Student: What is the target, and where does the binder sit?

Tutor: It is a bacterial thioredoxin-dependent peroxiredoxin, an enzyme that reduces peroxides. A 77-residue helical minibinder sits on a site made mostly of loops. All structures and binding effects here are computed, not measured.

Student: The target sequence is: MSWLWSDPLPVGTQAPDFSVSDEHGHPARLYNLRGHNVVLIFYPGDNTSVCRAQLCEFRDRWQQAKQRNTLVFGVNPGNAGSHISFREKNNLPFPLLIDAGRAIASSYQCNGLIVKRTVYLIDAKGVIRYAKRGKPSVEEVLAAAR

The starting binder is: QSELEEIKGHGYVPSHVQIRAFYNFMRAEPGVPFEDALIILRSNTLSFARAKGLDERRTRRALRRAIRQIRREERRR

In silico complex, binder last:
Amino acid sequence: MSWLWSDPLPVGTQAPDFSVSDEHGHPARLYNLRGHNVVLIFYPGDNTSVCRAQLCEFRDRWQQAKQRNTLVFGVNPGNAGSHISFREKNNLPFPLLIDAGRAIASSYQCNGLIVKRTVYLIDAKGVIRYAKRGKPSVEEVLAAAR
Amino acid sequence: QSELEEIKGHGYVPSHVQIRAFYNFMRAEPGVPFEDALIILRSNTLSFARAKGLDERRTRRALRRAIRQIRREERRR
Repeated sequence: MSWLWSDPLPVGTQAPDFSVSDEHGHPARLYNLRGHNVVLIFYPGDNTSVCRAQLCEFRDRWQQAKQRNTLVFGVNPGNAGSHISFREKNNLPFPLLIDAGRAIASSYQCNGLIVKRTVYLIDAKGVIRYAKRGKPSVEEVLAAAR
Repeated sequence: QSELEEIKGHGYVPSHVQIRAFYNFMRAEPGVPFEDALIILRSNTLSFARAKGLDERRTRRALRRAIRQIRREERRR
């Protein structure tokens, strides 16, 4: 099992830049988000139960993210329609990035036949301060947002 | 380890055996219902093929074959 999963990028690494659109066509370029902490949630599938639970937990703690100057993005290769459906059905207050070519997943070592469930927190200077496979608690992730 | 790494766009198509292996690996994650696992497998196999410039038609055929077999086995439980 574990040998099929590369580790996430190390804490202290400069986060790879990206430039993609969210589900509504709004551009998101990591370099332009300097000054904010950024959470990236790599998840394997729109409209699936574990992914819903994970993203809804970030929704439920949305005020804590805002208090820590933290933007949140879901990252998945699904198209705009799939992302819109997922976001609307669950009242997610944050965008879902369209990683159609899997370029973001690849550069963040979340690639494979199946996208590897992973959470990163990137600080306001673009440095990775948290990286973990699976479904860590929102509190644990946001604790790295200093 | 490298046997399951990306293949560099040389017309490669994931075999139904490889697709099946990824289904089993993903299914091992606790709390993933059967139908969710199929949604994830379908969408991720196709997005992988597109990202790598692989033959999408052959990939869809391999995917349908693997899912049909997976569904048959699930019904026998």

Round 1 makes L41→E, S43→P and F48→K in binder helix 3. What happens?

Tutor: F48 rests on target G112 and L113, while L41 and S43 graze target I114 and P44, respectively. The trio is predicted to weaken binding greatly, and no reliable pose emerges. Lost hydrophobic packing or a proline-distorted helix could be responsible.

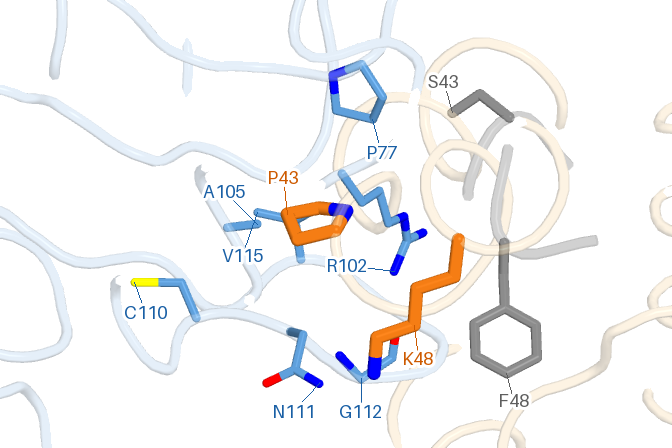
F48→K and S43→P are overlaid on the earlier pose near target R102 and G112, with old side chains gray, new ones orange and target residues blue. Each close-up shows one of several predicted models, with close polar atoms joined by dashes; the text counts only contacts that most of the models share.

Student: What about N44→Q in round 2?

Tutor: Binder N44, in helix 3, hydrogen-bonds to target R102 and the backbones of target P44 and V115, and lies against I114. Glutamine is expected to reduce affinity sharply, leaving the pose uncertain. Its extra methylene probably pushes the amide out of register with those backbone groups.

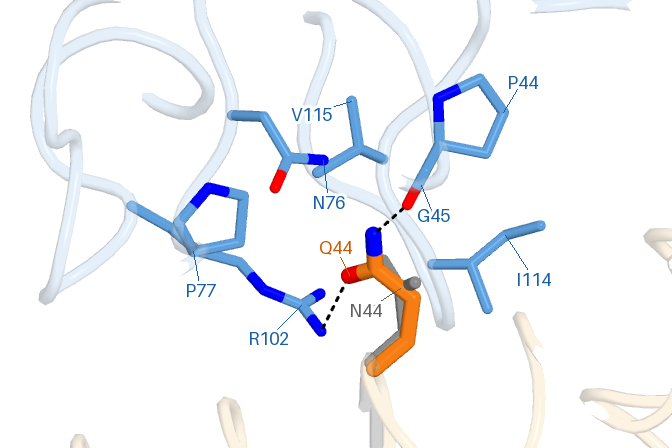
N44→Q is shown with target P44, R102 and V115.

Student: And I40→Q in round 3?

Tutor: I40, one helical turn earlier, nestles against target P44, T48 and I114. This variant is predicted to bind far worse and cannot be placed reliably. A polar amide likely suits that largely nonpolar patch poorly.

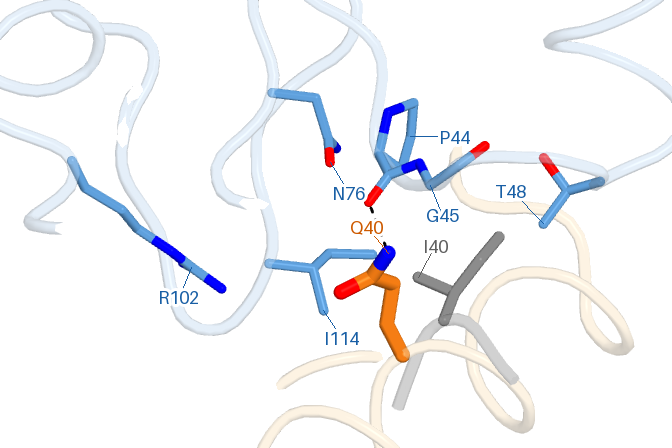
I40→Q is shown with target P44, T48 and I114.

Student: Round 2 and round 3 concern a helix. How does round 4's loop substitution, Y12→G, fare?

Tutor: Y12 has no lasting target contact. Glycine is predicted to improve binding and enters the baseline, the best design so far. It makes no lasting contact either, but binder E3 now meets target W3 and binder F48 meets target R102, while binder N44 loses one hydrogen bond to R102. A more flexible loop may let the helices settle differently.

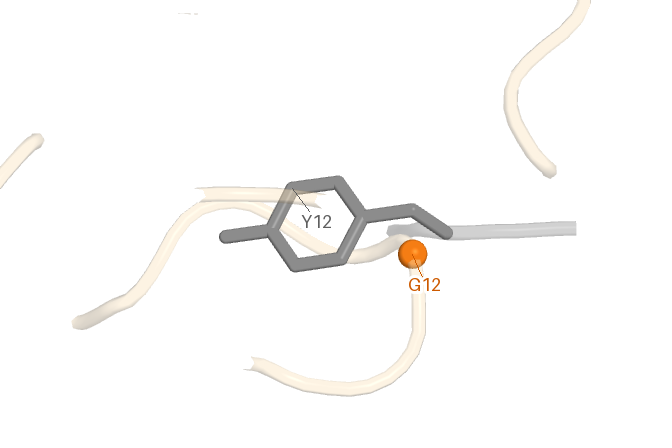
Y12→G is shown with no target residue close enough to draw.

Student: What does P14→F do in round 5?

Tutor: P14, in the same loop, only brushes target L113. The substitution is computed to be unfavorable. F14 does pack against L113, but binder F22 loses target W3 and binder V32 loses target V50, so the new contact may cost packing elsewhere.

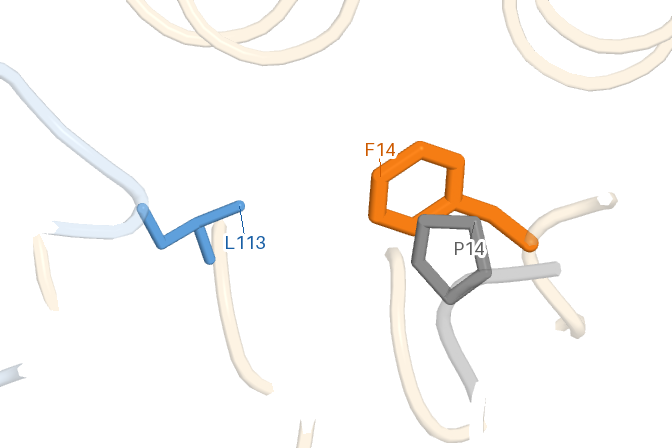
P14→F is shown beside target L113.

Student: Round 6 combines E3→K, I40→N and N44→R. What follows?

Tutor: E3, in helix 1, touches target W3; I40 covers target P44 and T48; N44 bonds to the target backbone. Together they are predicted to impair binding severely, with no dependable pose. That fits the earlier sensitivity of positions 40 and 44, though no single cause is isolated.

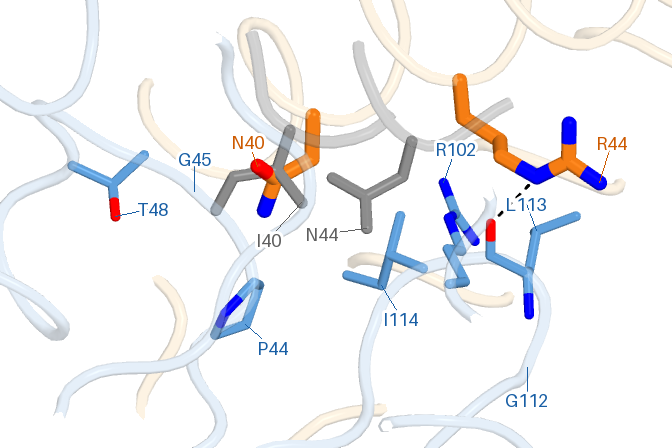
N44→R and I40→N are shown with target P44, T48, R102 and I114.

Student: And E6→V, G31→Q and D36→Y in round 7?

Tutor: E6 skims target M1 and W3, and G31 skims target S49 and V50. D36, in helix 3, sits against target T48 and hydrogen-bonds to the side chain and backbone of S49. The set is computed to be strongly unfavorable, and the pose is unresolved. Plausibly, bulky tyrosine cannot reproduce the carboxylate's bonds, but the other substitutions may contribute.

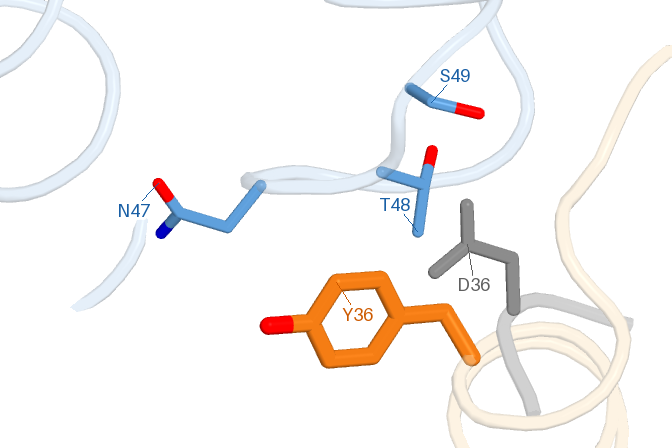
D36→Y is overlaid on the earlier pose beside target N47, T48 and S49.

Student: How about Q18→M, F22→M and V32→I in round 8?

Tutor: In helix 2, Q18 grazes target M1 and L113, and F22 contacts target W3, L113 and I114. Loop residue V32 meets target V50. Predicted binding is essentially unchanged, so the baseline stays. M22 keeps those partners and adds target L4, while M18 and I32 make only glancing contact. Methionine may be an adequate hydrophobic stand-in at 22.

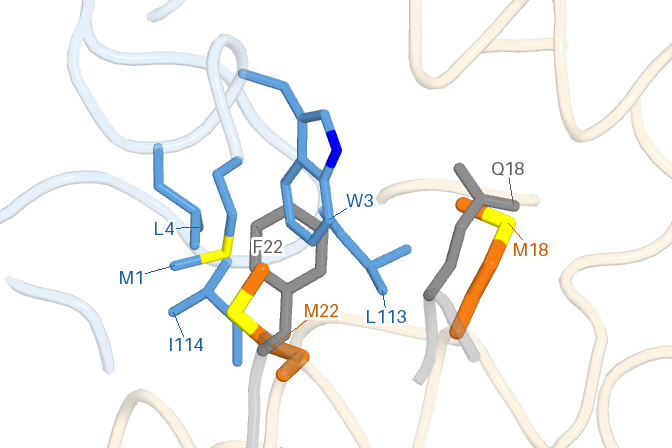
F22→M and Q18→M are shown with target W3, L4, L113 and I114.

Student: Round 9 is F25→Y. What does the hydroxyl do?

Tutor: F25, in helix 2, has no persistent target contact in this baseline. Tyrosine is expected to enhance affinity and is kept. It rests on target L4, while binder S47 loses its packing with target P77. The hydroxyl may suit a partly exposed edge, though no new hydrogen bond appears.

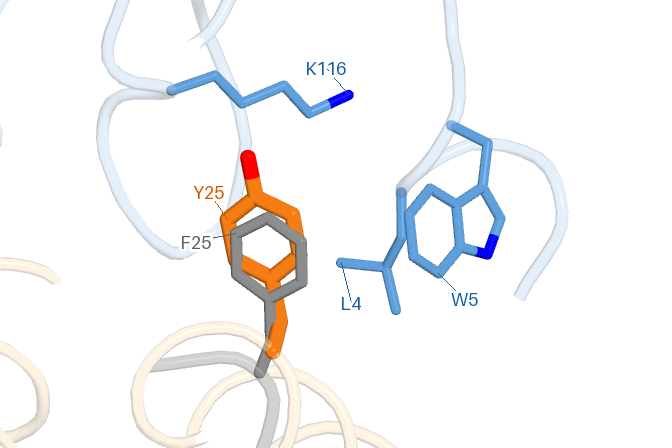
F25→Y is shown with target L4, W5 and K116.

Student: And G31→A in round 10?

Tutor: Loop residue G31 lightly touches target S49 and V50. Alanine is predicted to weaken binding. Binder P30 gains contact with V50, but binder E29 loses its salt bridge to target R117. Glycine perhaps permits the loop shape that positions E29.

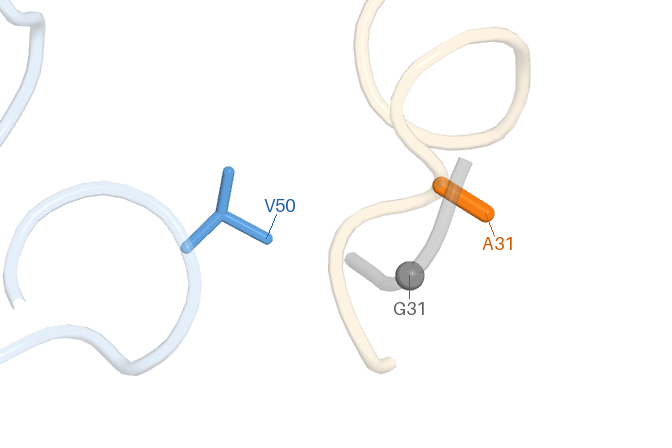
G31→A is shown beside target V50.

Student: What comes of E3→D, F22→R and N44→D in round 11?

Tutor: E3 contacts target W3 and G112, F22 spans target W3, L4 and G112 through I114, and N44 retains its backbone partners. Affinity is expected to fall steeply, and no trustworthy pose remains. Arginine brings charge to a hydrophobic patch, and aspartate lacks asparagine's side-chain hydrogen-bond donor; either could matter.

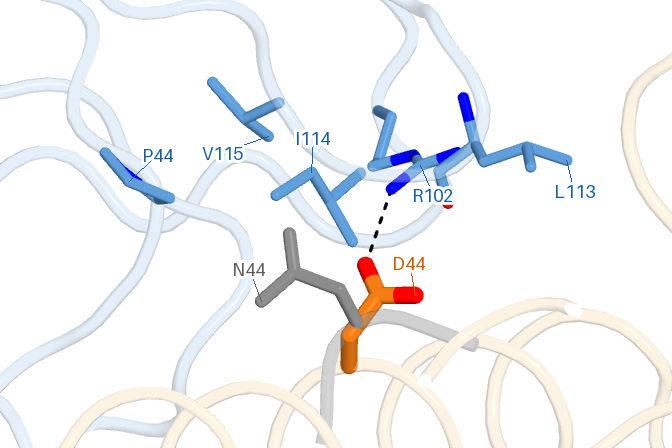
N44→D is shown with target P44, R102 and V115.

Student: Round 12 brings E3→L, I7→T and Q18→F. How do they fare?

Tutor: E3 still lies on target W3 and G112. I7 and Q18 brush target L113, with Q18 also near W3. The combination is predicted to strengthen binding and becomes the baseline. The pose shifts: binder L3, F18 and A21 gather on target L113, binder Y25 reaches target P44, and T7 has no stable contact. Better burial of L113 is a plausible explanation.

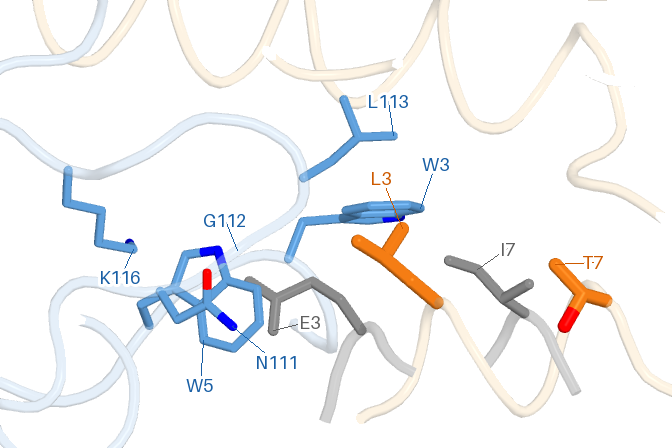
E3→L and I7→T are shown with target W3, G112 and L113.

Student: What about G11→D in round 13?

Tutor: G11 is a loop residue without a regular target partner. Aspartate is predicted to impair binding greatly. It has no partner either, but the pose shifts, separating binder A21 from target L113 and binder Y25 from target P44 and I114. The loop may need a backbone conformation that favors glycine.

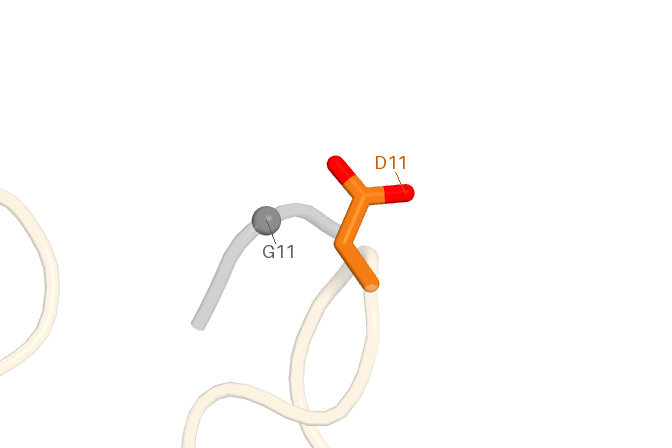
G11→D is shown with the old binder overlaid on the new pose and no target residue nearby.

Student: And F18→Q in round 14?

Tutor: F18 leans on target L113. The reverted design is predicted to bind much worse. Q18 meets target W3 instead, the pose moves, and binder A21 and Y25 lose the same contacts as in round 13. In this background, phenylalanine seems to help hold the pose.

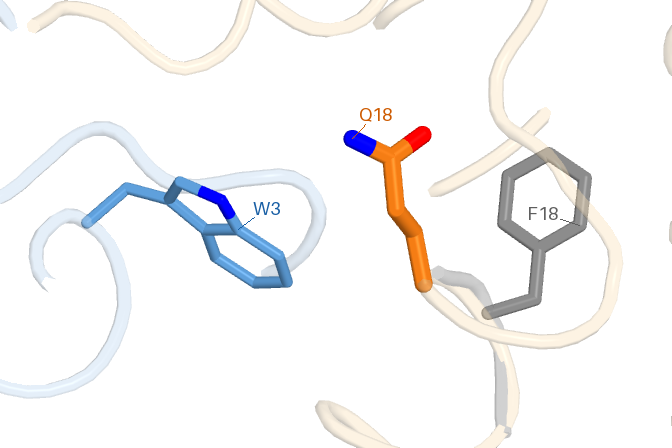
F18→Q is shown near target W3, with the old binder overlaid on the new pose.

Student: Round 15 combines F18→Q with M26→R and I39→A. What happens?

Tutor: F18 sits on target L113, M26 in helix 2 has no lasting contact, and I39 in helix 3 touches target T48. This set is computed to be favorable and is carried forward. Q18 only grazes L113, which binder V13 now packs against, while R26 and A39 have no stable partners. The contacts do not explain the contrast with round 14, but position 18 evidently depends on context.

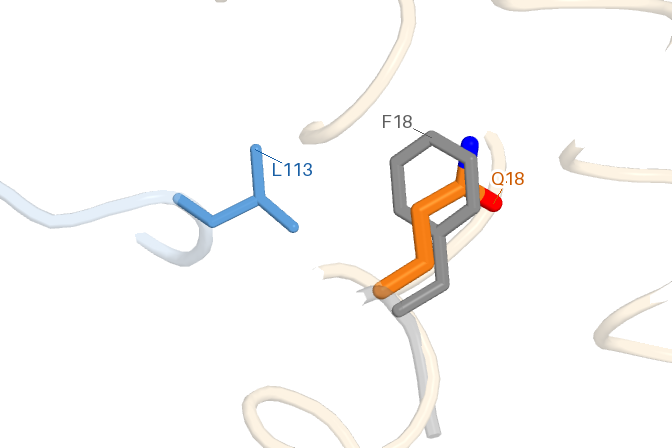
F18→Q is shown beside target L113.

Student: How does N24→E fare in round 16?

Tutor: N24, in helix 2, rests against target L4. Expected affinity stays about level, so the baseline is retained. E24 merely skims target L4 and W5, and binder F48 loses target G112, suggesting some tolerance at this edge.

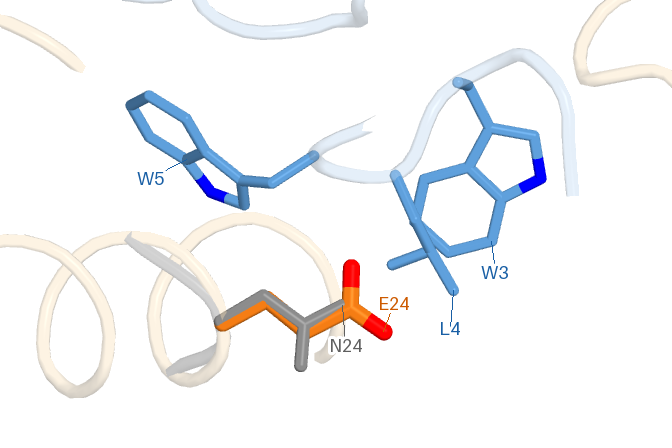
N24→E is shown with target W3, L4 and W5.

Student: Which design is best overall?

Tutor: The round 15 design, which is predicted to bind far better than the start. It carries E3→L, I7→T, Y12→G, F25→Y, M26→R and I39→A.

Its sequence is: QSLLEETKGHGGVPSHVQIRAFYNYRRAEPGVPFEDALAILRSNTLSFARAKGLDERRTRRALRRAIRQIRREERRR

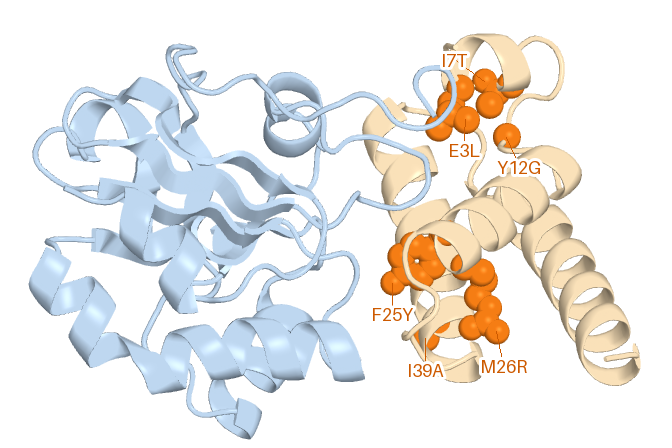
The final complex is shown with the target pale blue, the binder pale orange and side chains that differ from the start as orange spheres.

Student: So what does this target want from a binder?

Tutor: The predictions favor a helix 3 with short polar side chains and nonpolar packing: D36 bonding to target S49, N44 bonding to the backbones of target P44 and V115, hydrophobic I40 over target P44, T48 and I114, and aromatic F48 by target L113. Positions 40 and 44 have the clearest support, since 36 and 48 change only in combinations.

They also favor nonpolar binder residues 3, 13 and 21 around target L113, tyrosine at 25, and acidic E29 facing target R117. They argue against lengthening N44, making position 40 polar, putting charge on the hydrophobic patch, and the loop substitutions G11→D, P14→F and G31→A. Judge each substitution in its background, because the predicted outcome can reverse in different company.